# Changing a nanobody against a MarR-type protein

The target is an HTH marR-type domain-containing protein from Streptomycetaceae.

Target sequence: MGGVPEAHTGWTFLTNHARVLATIAEDHTVRIRDIAAHCRLTERSVQNIISDLERDGYLTHTREGRSNIYRVAPDRSLRHPADQQSTVSDLLSLLAQHDSMRPEHP

Starting nanobody, numbered sequentially rather than by an antibody scheme: QVQLVESGGGLVQAGGSLRLSCAASGRTFSEYVFAWFRQAPGKEREFVAAVFRGGGTLYADSVKGRFTISRDNAKNTVFLQMNSLKPEDTAVYYCAASMVRYEDGNLRPSVYWGQGTQVTVSS

Every structure and outcome here is a computed prediction, and none comes from an experiment.

1. What does G56S do in the binder's CDR2 loop? G56 only grazes target Q85. Predicted affinity is about the same, so the starting design remains the incumbent. The serine makes a hydrogen bond to target S86, perhaps worth little because water can serve the same groups.

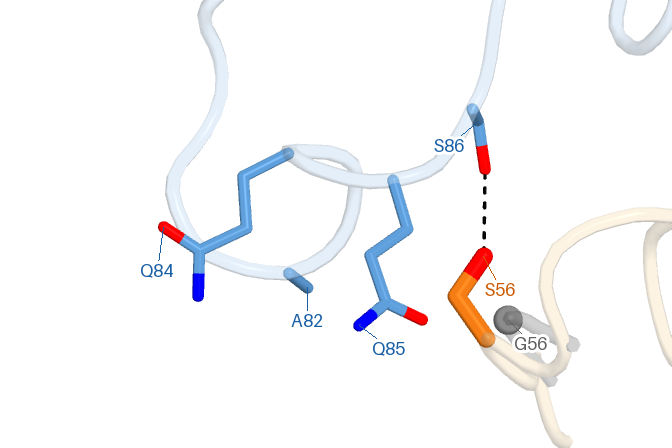
G56S near target Q85 and S86, with the old side chain gray, the new one orange and target residues blue. Each close-up shows one of several predicted models, with close polar atoms joined by dashes; a bond that most other predictions lack is treated as absent in the text.

2. How does N106Y fare in CDR3? N106 rests against target E26 and D27 and hydrogen-bonds to H28, including its backbone. The change is predicted to weaken binding and is dropped. No reliable pose emerges, but a bulky ring probably cannot reproduce the small amide's bonds.

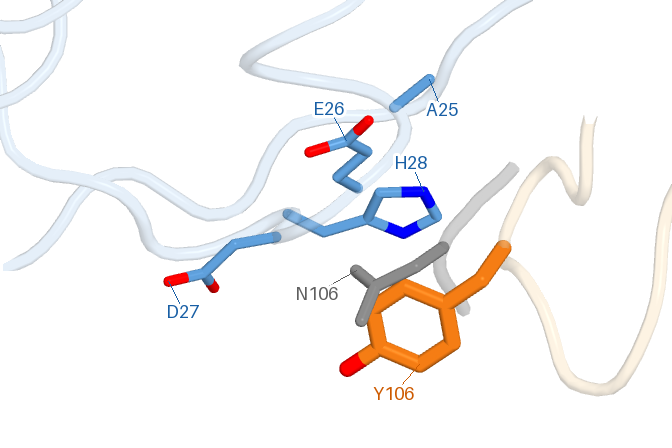
N106Y beside target E26, D27 and H28.

3. What about G55H, in CDR2? G55 brushes target Q85. Predicted binding is essentially unchanged, and the incumbent stays. The histidine finds no lasting partner, while binder Y102 loses contact with target R71 at no evident cost.

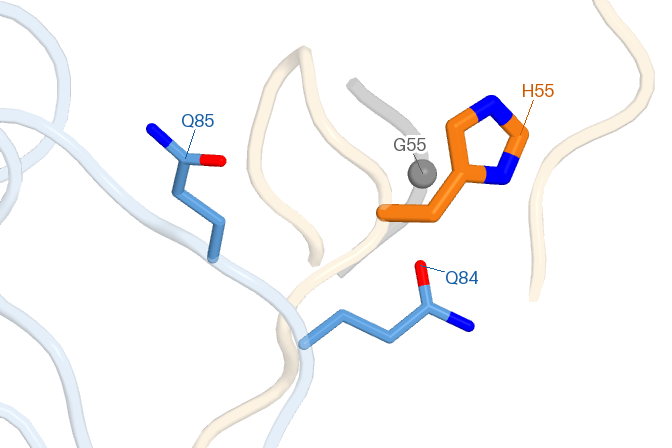
G55H near target Q84 and Q85.

4. Does side-chain length matter in D104E? This CDR3 aspartate scarcely reaches target H28. Predicted affinity holds level, and the change is not kept. Glutamate carries the same charge and stays just as peripheral.

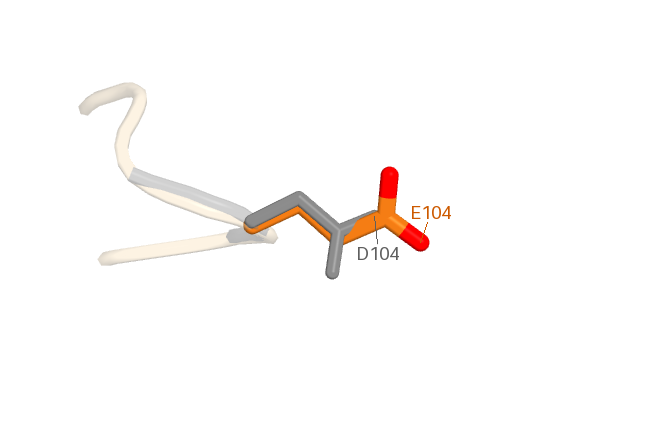
D104E, with no target residue close enough to draw.

5. What happens when R53N removes a charge from CDR2? R53 forms a salt bridge with target D90 and a hydrogen bond to T87. The variant is predicted to bind about as tightly, so R53 stays. Asparagine loses both interactions and only skims D90, suggesting that they repay little more than the cost of displacing water.

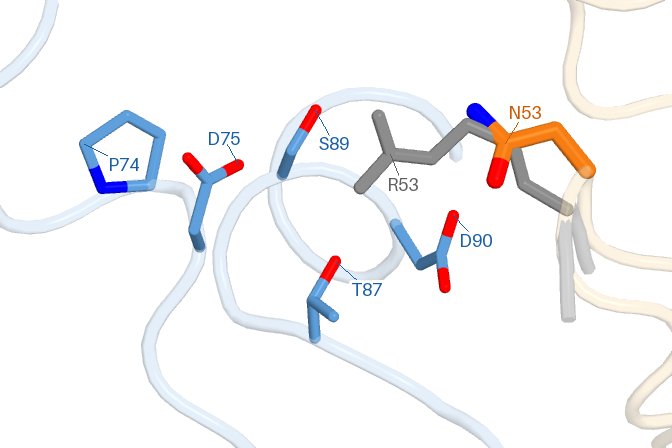
R53N with target T87, S89 and D90.

6. How does A35V play out in CDR1? A35 lightly touches target L94 and Q97. Predicted affinity is lower, and alanine is retained. The complex cannot be modelled with confidence; valine's branch may crowd the target helix or the nanobody itself.

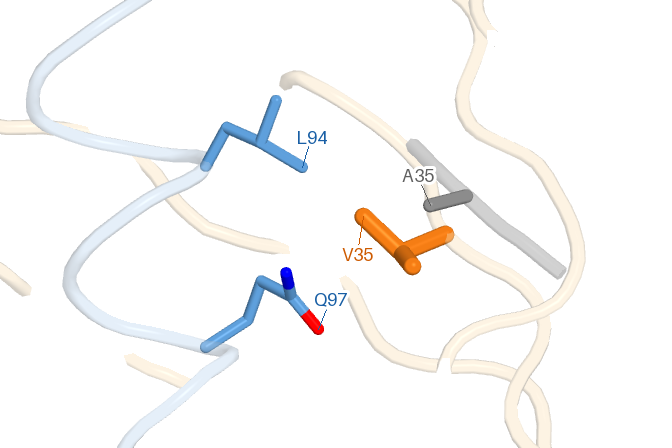
A35V next to target L94 and Q97.

7. What comes of combining L58P, S98H and L107S? In CDR2, L58 contacts target W11. In CDR3, S98 hydrogen-bonds to target Q97 and the backbone of S93, while L107 lies against target A25 and V72, pairing backbones with A25. The set is predicted to destabilize the complex greatly and is discarded. There is no dependable pose, and a constrained backbone, a crowded polar site or lost hydrophobic contact could each be responsible.

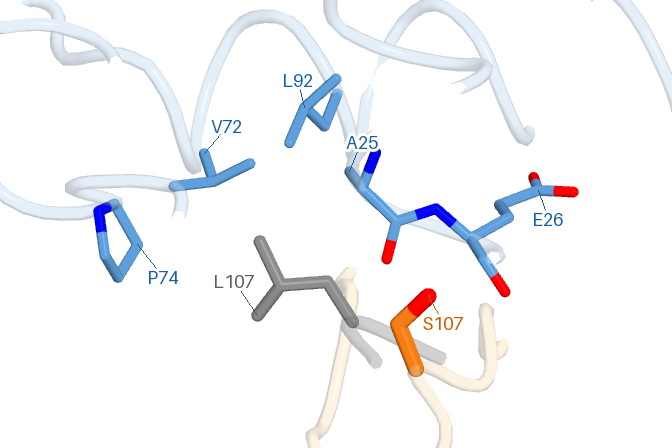
L107S, overlaid on the earlier pose, with target A25, V72 and P74.

8. And L58F alone? The binder's leucine sits against target W11. Predicted binding hardly moves, leaving the incumbent in place. Phenylalanine gives up W11 and just reaches target L94, so the W11 contact seems dispensable.

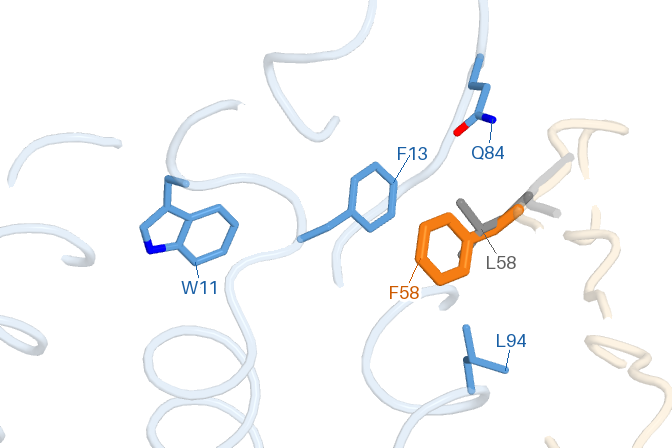
L58F with target W11, F13 and L94.

9. How do F52V, L58Y and V100M work together? In CDR2, F52 covers target S86, D90 and L94, and L58 meets W11; in CDR3, V100 contacts target S89 and L92. Predicted affinity is higher, and this becomes the incumbent. V52 keeps the D90 contact, Y58 hydrogen-bonds to target S86, and M100 extends its reach to target S93. Binder V33 picks up target L94 as F47 releases it, and binder Y102 leaves target R71. Shrinking position 52 may make room for tyrosine, whose hydroxyl offers something phenylalanine could not, but no single change can be credited.

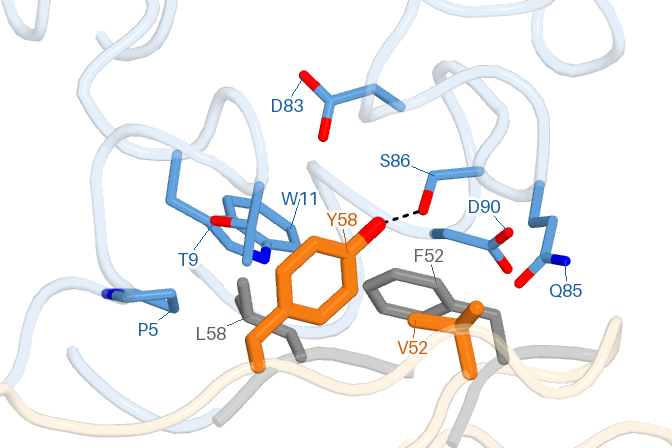
F52V and L58Y with target W11, D83, S86 and D90.

10. Where do V52S, Y58N and G105V lead? V52 contacts target D90, Y58 bonds to S86, and G105 in CDR3 grazes target H28. This variant is predicted to bind much more weakly and is set aside. No trustworthy pose is found. Smaller polar residues may leave CDR2 underpacked, or valine may strain CDR3.

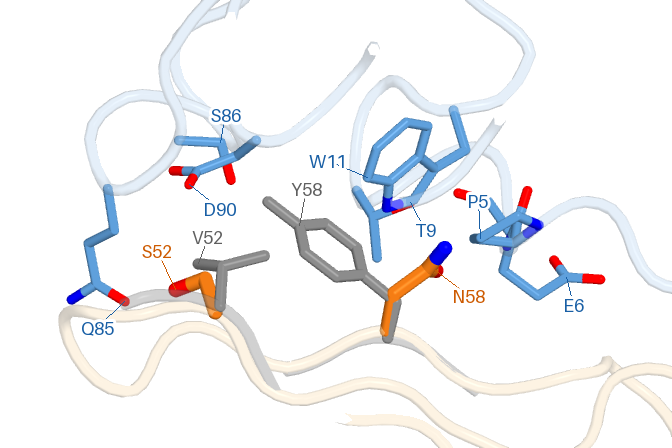
Y58N and V52S, overlaid on the earlier pose, with target W11, S86 and D90.

11. What is the effect of T28N, R101Y and Y102D? Neither T28 in CDR1 nor R101 in CDR3 touches the target consistently, while Y102 lies on target P74 and bonds to the backbone of V72. Predicted affinity is far lower, so the incumbent stands. The pose is uncertain. Making CDR3 more negative near acidic target D75 could contribute, as could altering the loop's shape.

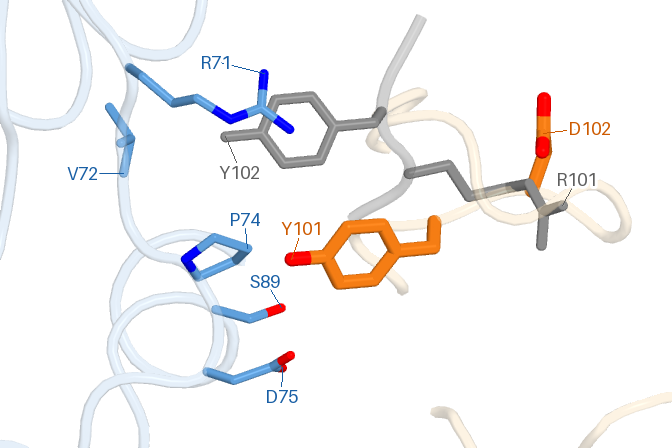
R101Y and Y102D, overlaid on the earlier pose, with target V72, P74 and D75.

12. What does L107Y do in CDR3? L107 pairs backbones with target A25 and nestles against A25, V72 and P74. The change is predicted to strengthen binding and is carried forward. Tyrosine keeps the backbone bond and the A25 and P74 contacts, and binder P109 gains target E26. However, binder Y102 lets go of V72 and P74, and M100 of S89. The broad ring may cover this nonpolar patch better, though the contacts alone do not explain the gain.

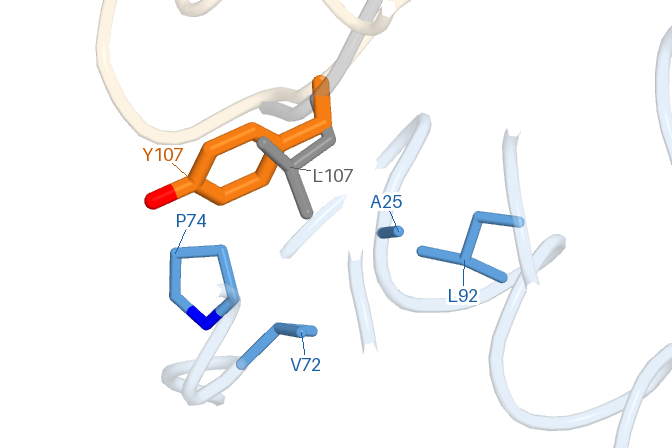
L107Y with target A25, V72 and P74.

13. How about V33F, D104K and G105S? V33 in CDR1 sits against target D90, S93 and L94, with a backbone bond to Q97. D104 and G105 skim target H28, and G105 also A25. The trio is predicted to weaken binding severely and is not adopted. No convincing pose results. A ring may be too large at 33, but the CDR3 changes could also matter.

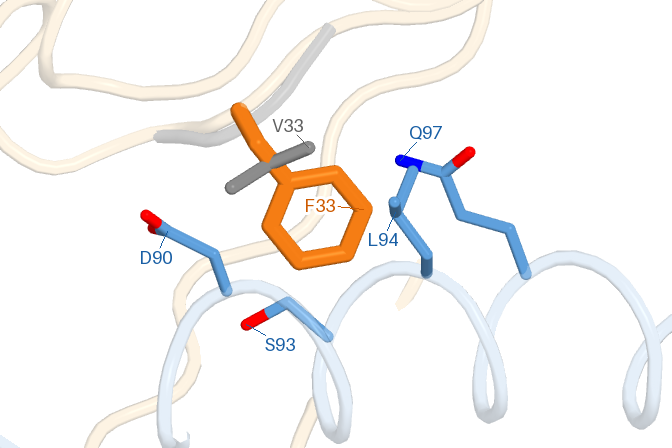
V33F, overlaid on the earlier pose, with target D90, S93, L94 and Q97.

14. What does V33I do by itself? V33 has that same seat on target D90, S93 and L94, bonded to Q97. Predicted affinity is lower, and valine stays. Isoleucine keeps the packing but loses the backbone bond, suggesting that even an extra carbon holds the binder off the helix.

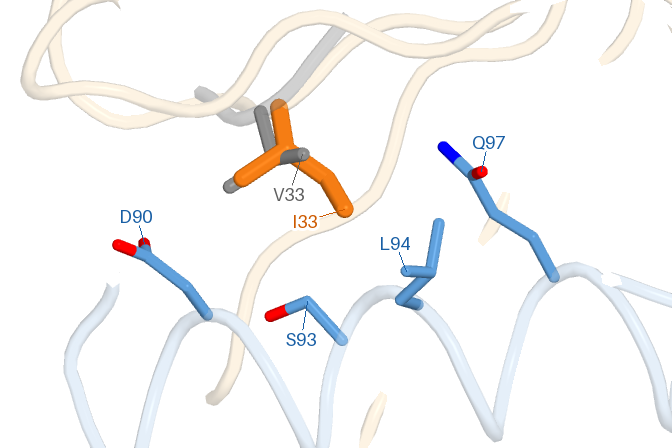
V33I with target D90, S93, L94 and Q97.

15. How does G54A affect CDR2? G54 makes only glancing contact with target Q85. The change is predicted to stabilize the complex, giving a new incumbent. Alanine touches Q85 just as faintly, while binder M100 regains target S89. Local contacts do not account for the result; the methyl group may steady the loop.

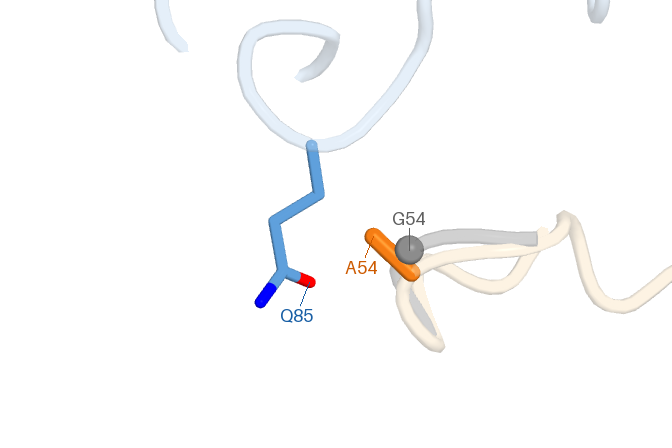
G54A near target Q85.

16. What follows from R53Y, M100I and Y107F? R53 bonds to target T87 and D90, M100 contacts S89 and L92, and Y107 now lies across A25, V72 and P74, still backbone-paired with A25. Predicted affinity falls steeply, and none is kept. Without a confident pose, the cause is unclear. Since R53N was tolerated, added bulk, branching or the missing hydroxyl seems likelier than the lost salt bridge alone.

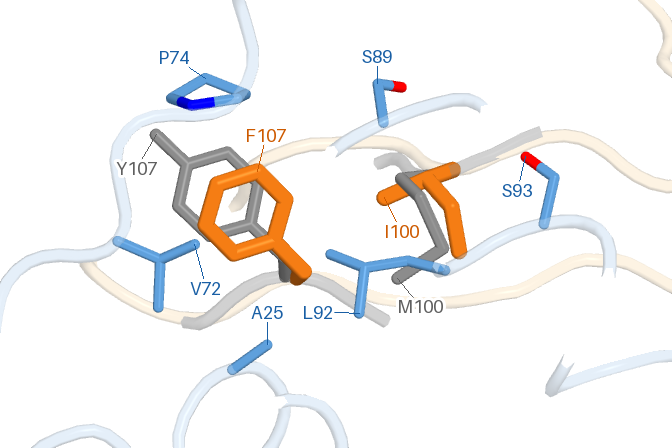
Y107F and M100I with target A25, V72, P74, S89 and L92.

17. What does G56V bring to CDR2? The glycine still only brushes target Q85. The variant is predicted to bind far more weakly and is rejected. Valine presses on Q85, but binder V52 loses target S86 and M100 loses S89. Serine was neutral here in an earlier design, so a branched side chain may be what distorts the loop.

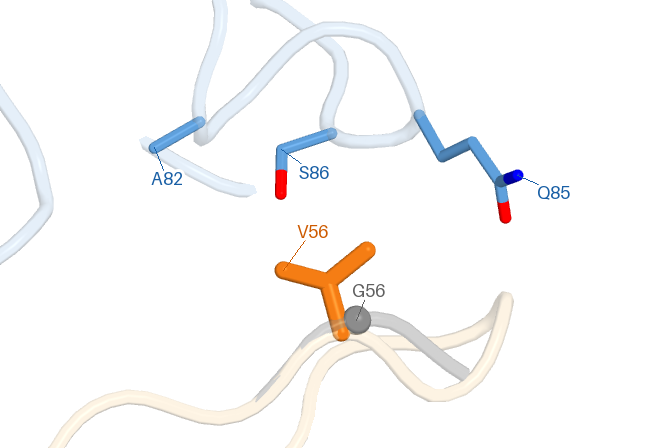
G56V with target A82, Q85 and S86.

18. How do G105D, Y107W and V111Y fare in CDR3? G105 grazes target A25 and H28, Y107 covers A25, V72 and P74, and V111 contacts A96, Q97 and S100. Together they are predicted to destabilize the complex substantially, so the incumbent holds. The pose shifts: D105 bonds to H28 through the backbone, W107 keeps A25 and P74, and Y111 retains only S100. Despite new contacts elsewhere, binder V33 and S98 lose their bonds to target Q97. The added bulk may pry the binder from that anchor.

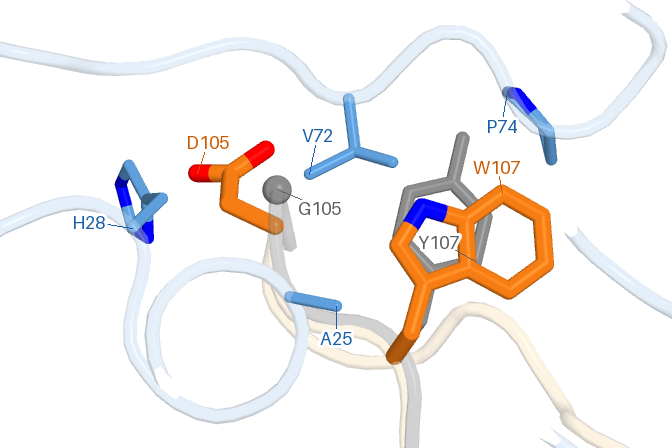
Y107W and G105D with target A25, H28, V72 and P74.

19. What about V33R, F34L and Y58S? V33 contacts target D90, S93, L94 and Q97, while its CDR1 neighbor F34 scarcely meets Q97. Y58 now bonds to target D83 and S86 and rests on D83 and L94. Predicted affinity is much lower, and the changes are dropped. No credible pose is available, but crowding at 33, disturbed core packing at 34 and the loss of tyrosine's reach are all plausible causes.

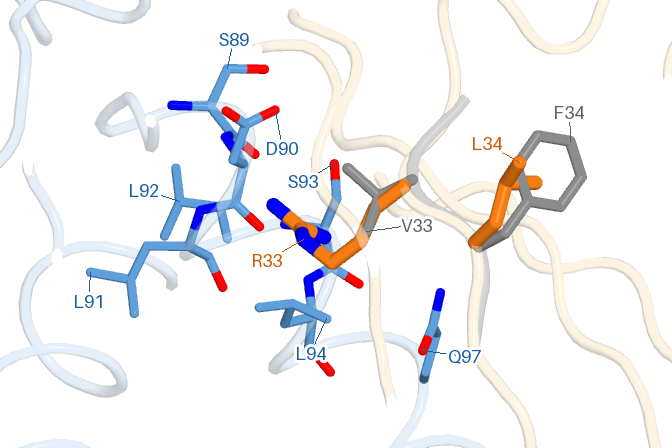
V33R and F34L, overlaid on the earlier pose, with target D90, S93, L94 and Q97.

The best design is the incumbent from step 15, carrying F52V, G54A, L58Y, V100M and L107Y. Its predicted affinity is far higher than the starting design's, with moderate confidence in the modelled interface.

Final sequence: QVQLVESGGGLVQAGGSLRLSCAASGRTFSEYVFAWFRQAPGKEREFVAAVVRAGGTYYADSVKGRFTISRDNAKNTVFLQMNSLKPEDTAVYYCAASMMRYEDGNYRPSVYWGQGTQVTVSS

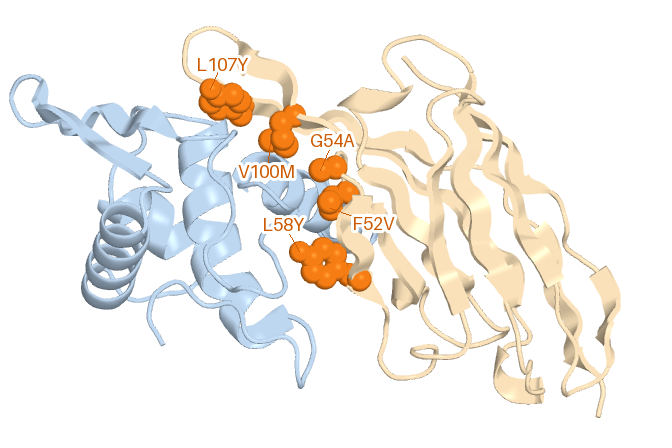
The final complex, with the target pale blue, the binder pale orange and changed side chains as orange spheres.

The predictions favor a close fit along the target helix from S89 to M101. On the binder, that means compact V33 and A35, with V33 and S98 hydrogen-bonded to target Q97. Binder V111 and the framework residues F37, R45, F47 and W113 cover the helix's far end, though these framework positions are never varied.

Around that helix, the predictions favor binder V52, Y58 and M100 as a set, with tyrosine's hydroxyl reaching target D83 and S86. They also prefer alanine at 54, a small polar N106 beside target H28, and tyrosine at 107 over target A25, V72 and P74. The salt bridge from binder R53 appears optional.

The changes to avoid, by these predictions, are extra bulk at binder positions 33, 35 and 106, valine at 56, and combinations that disturb the bonds to target Q97.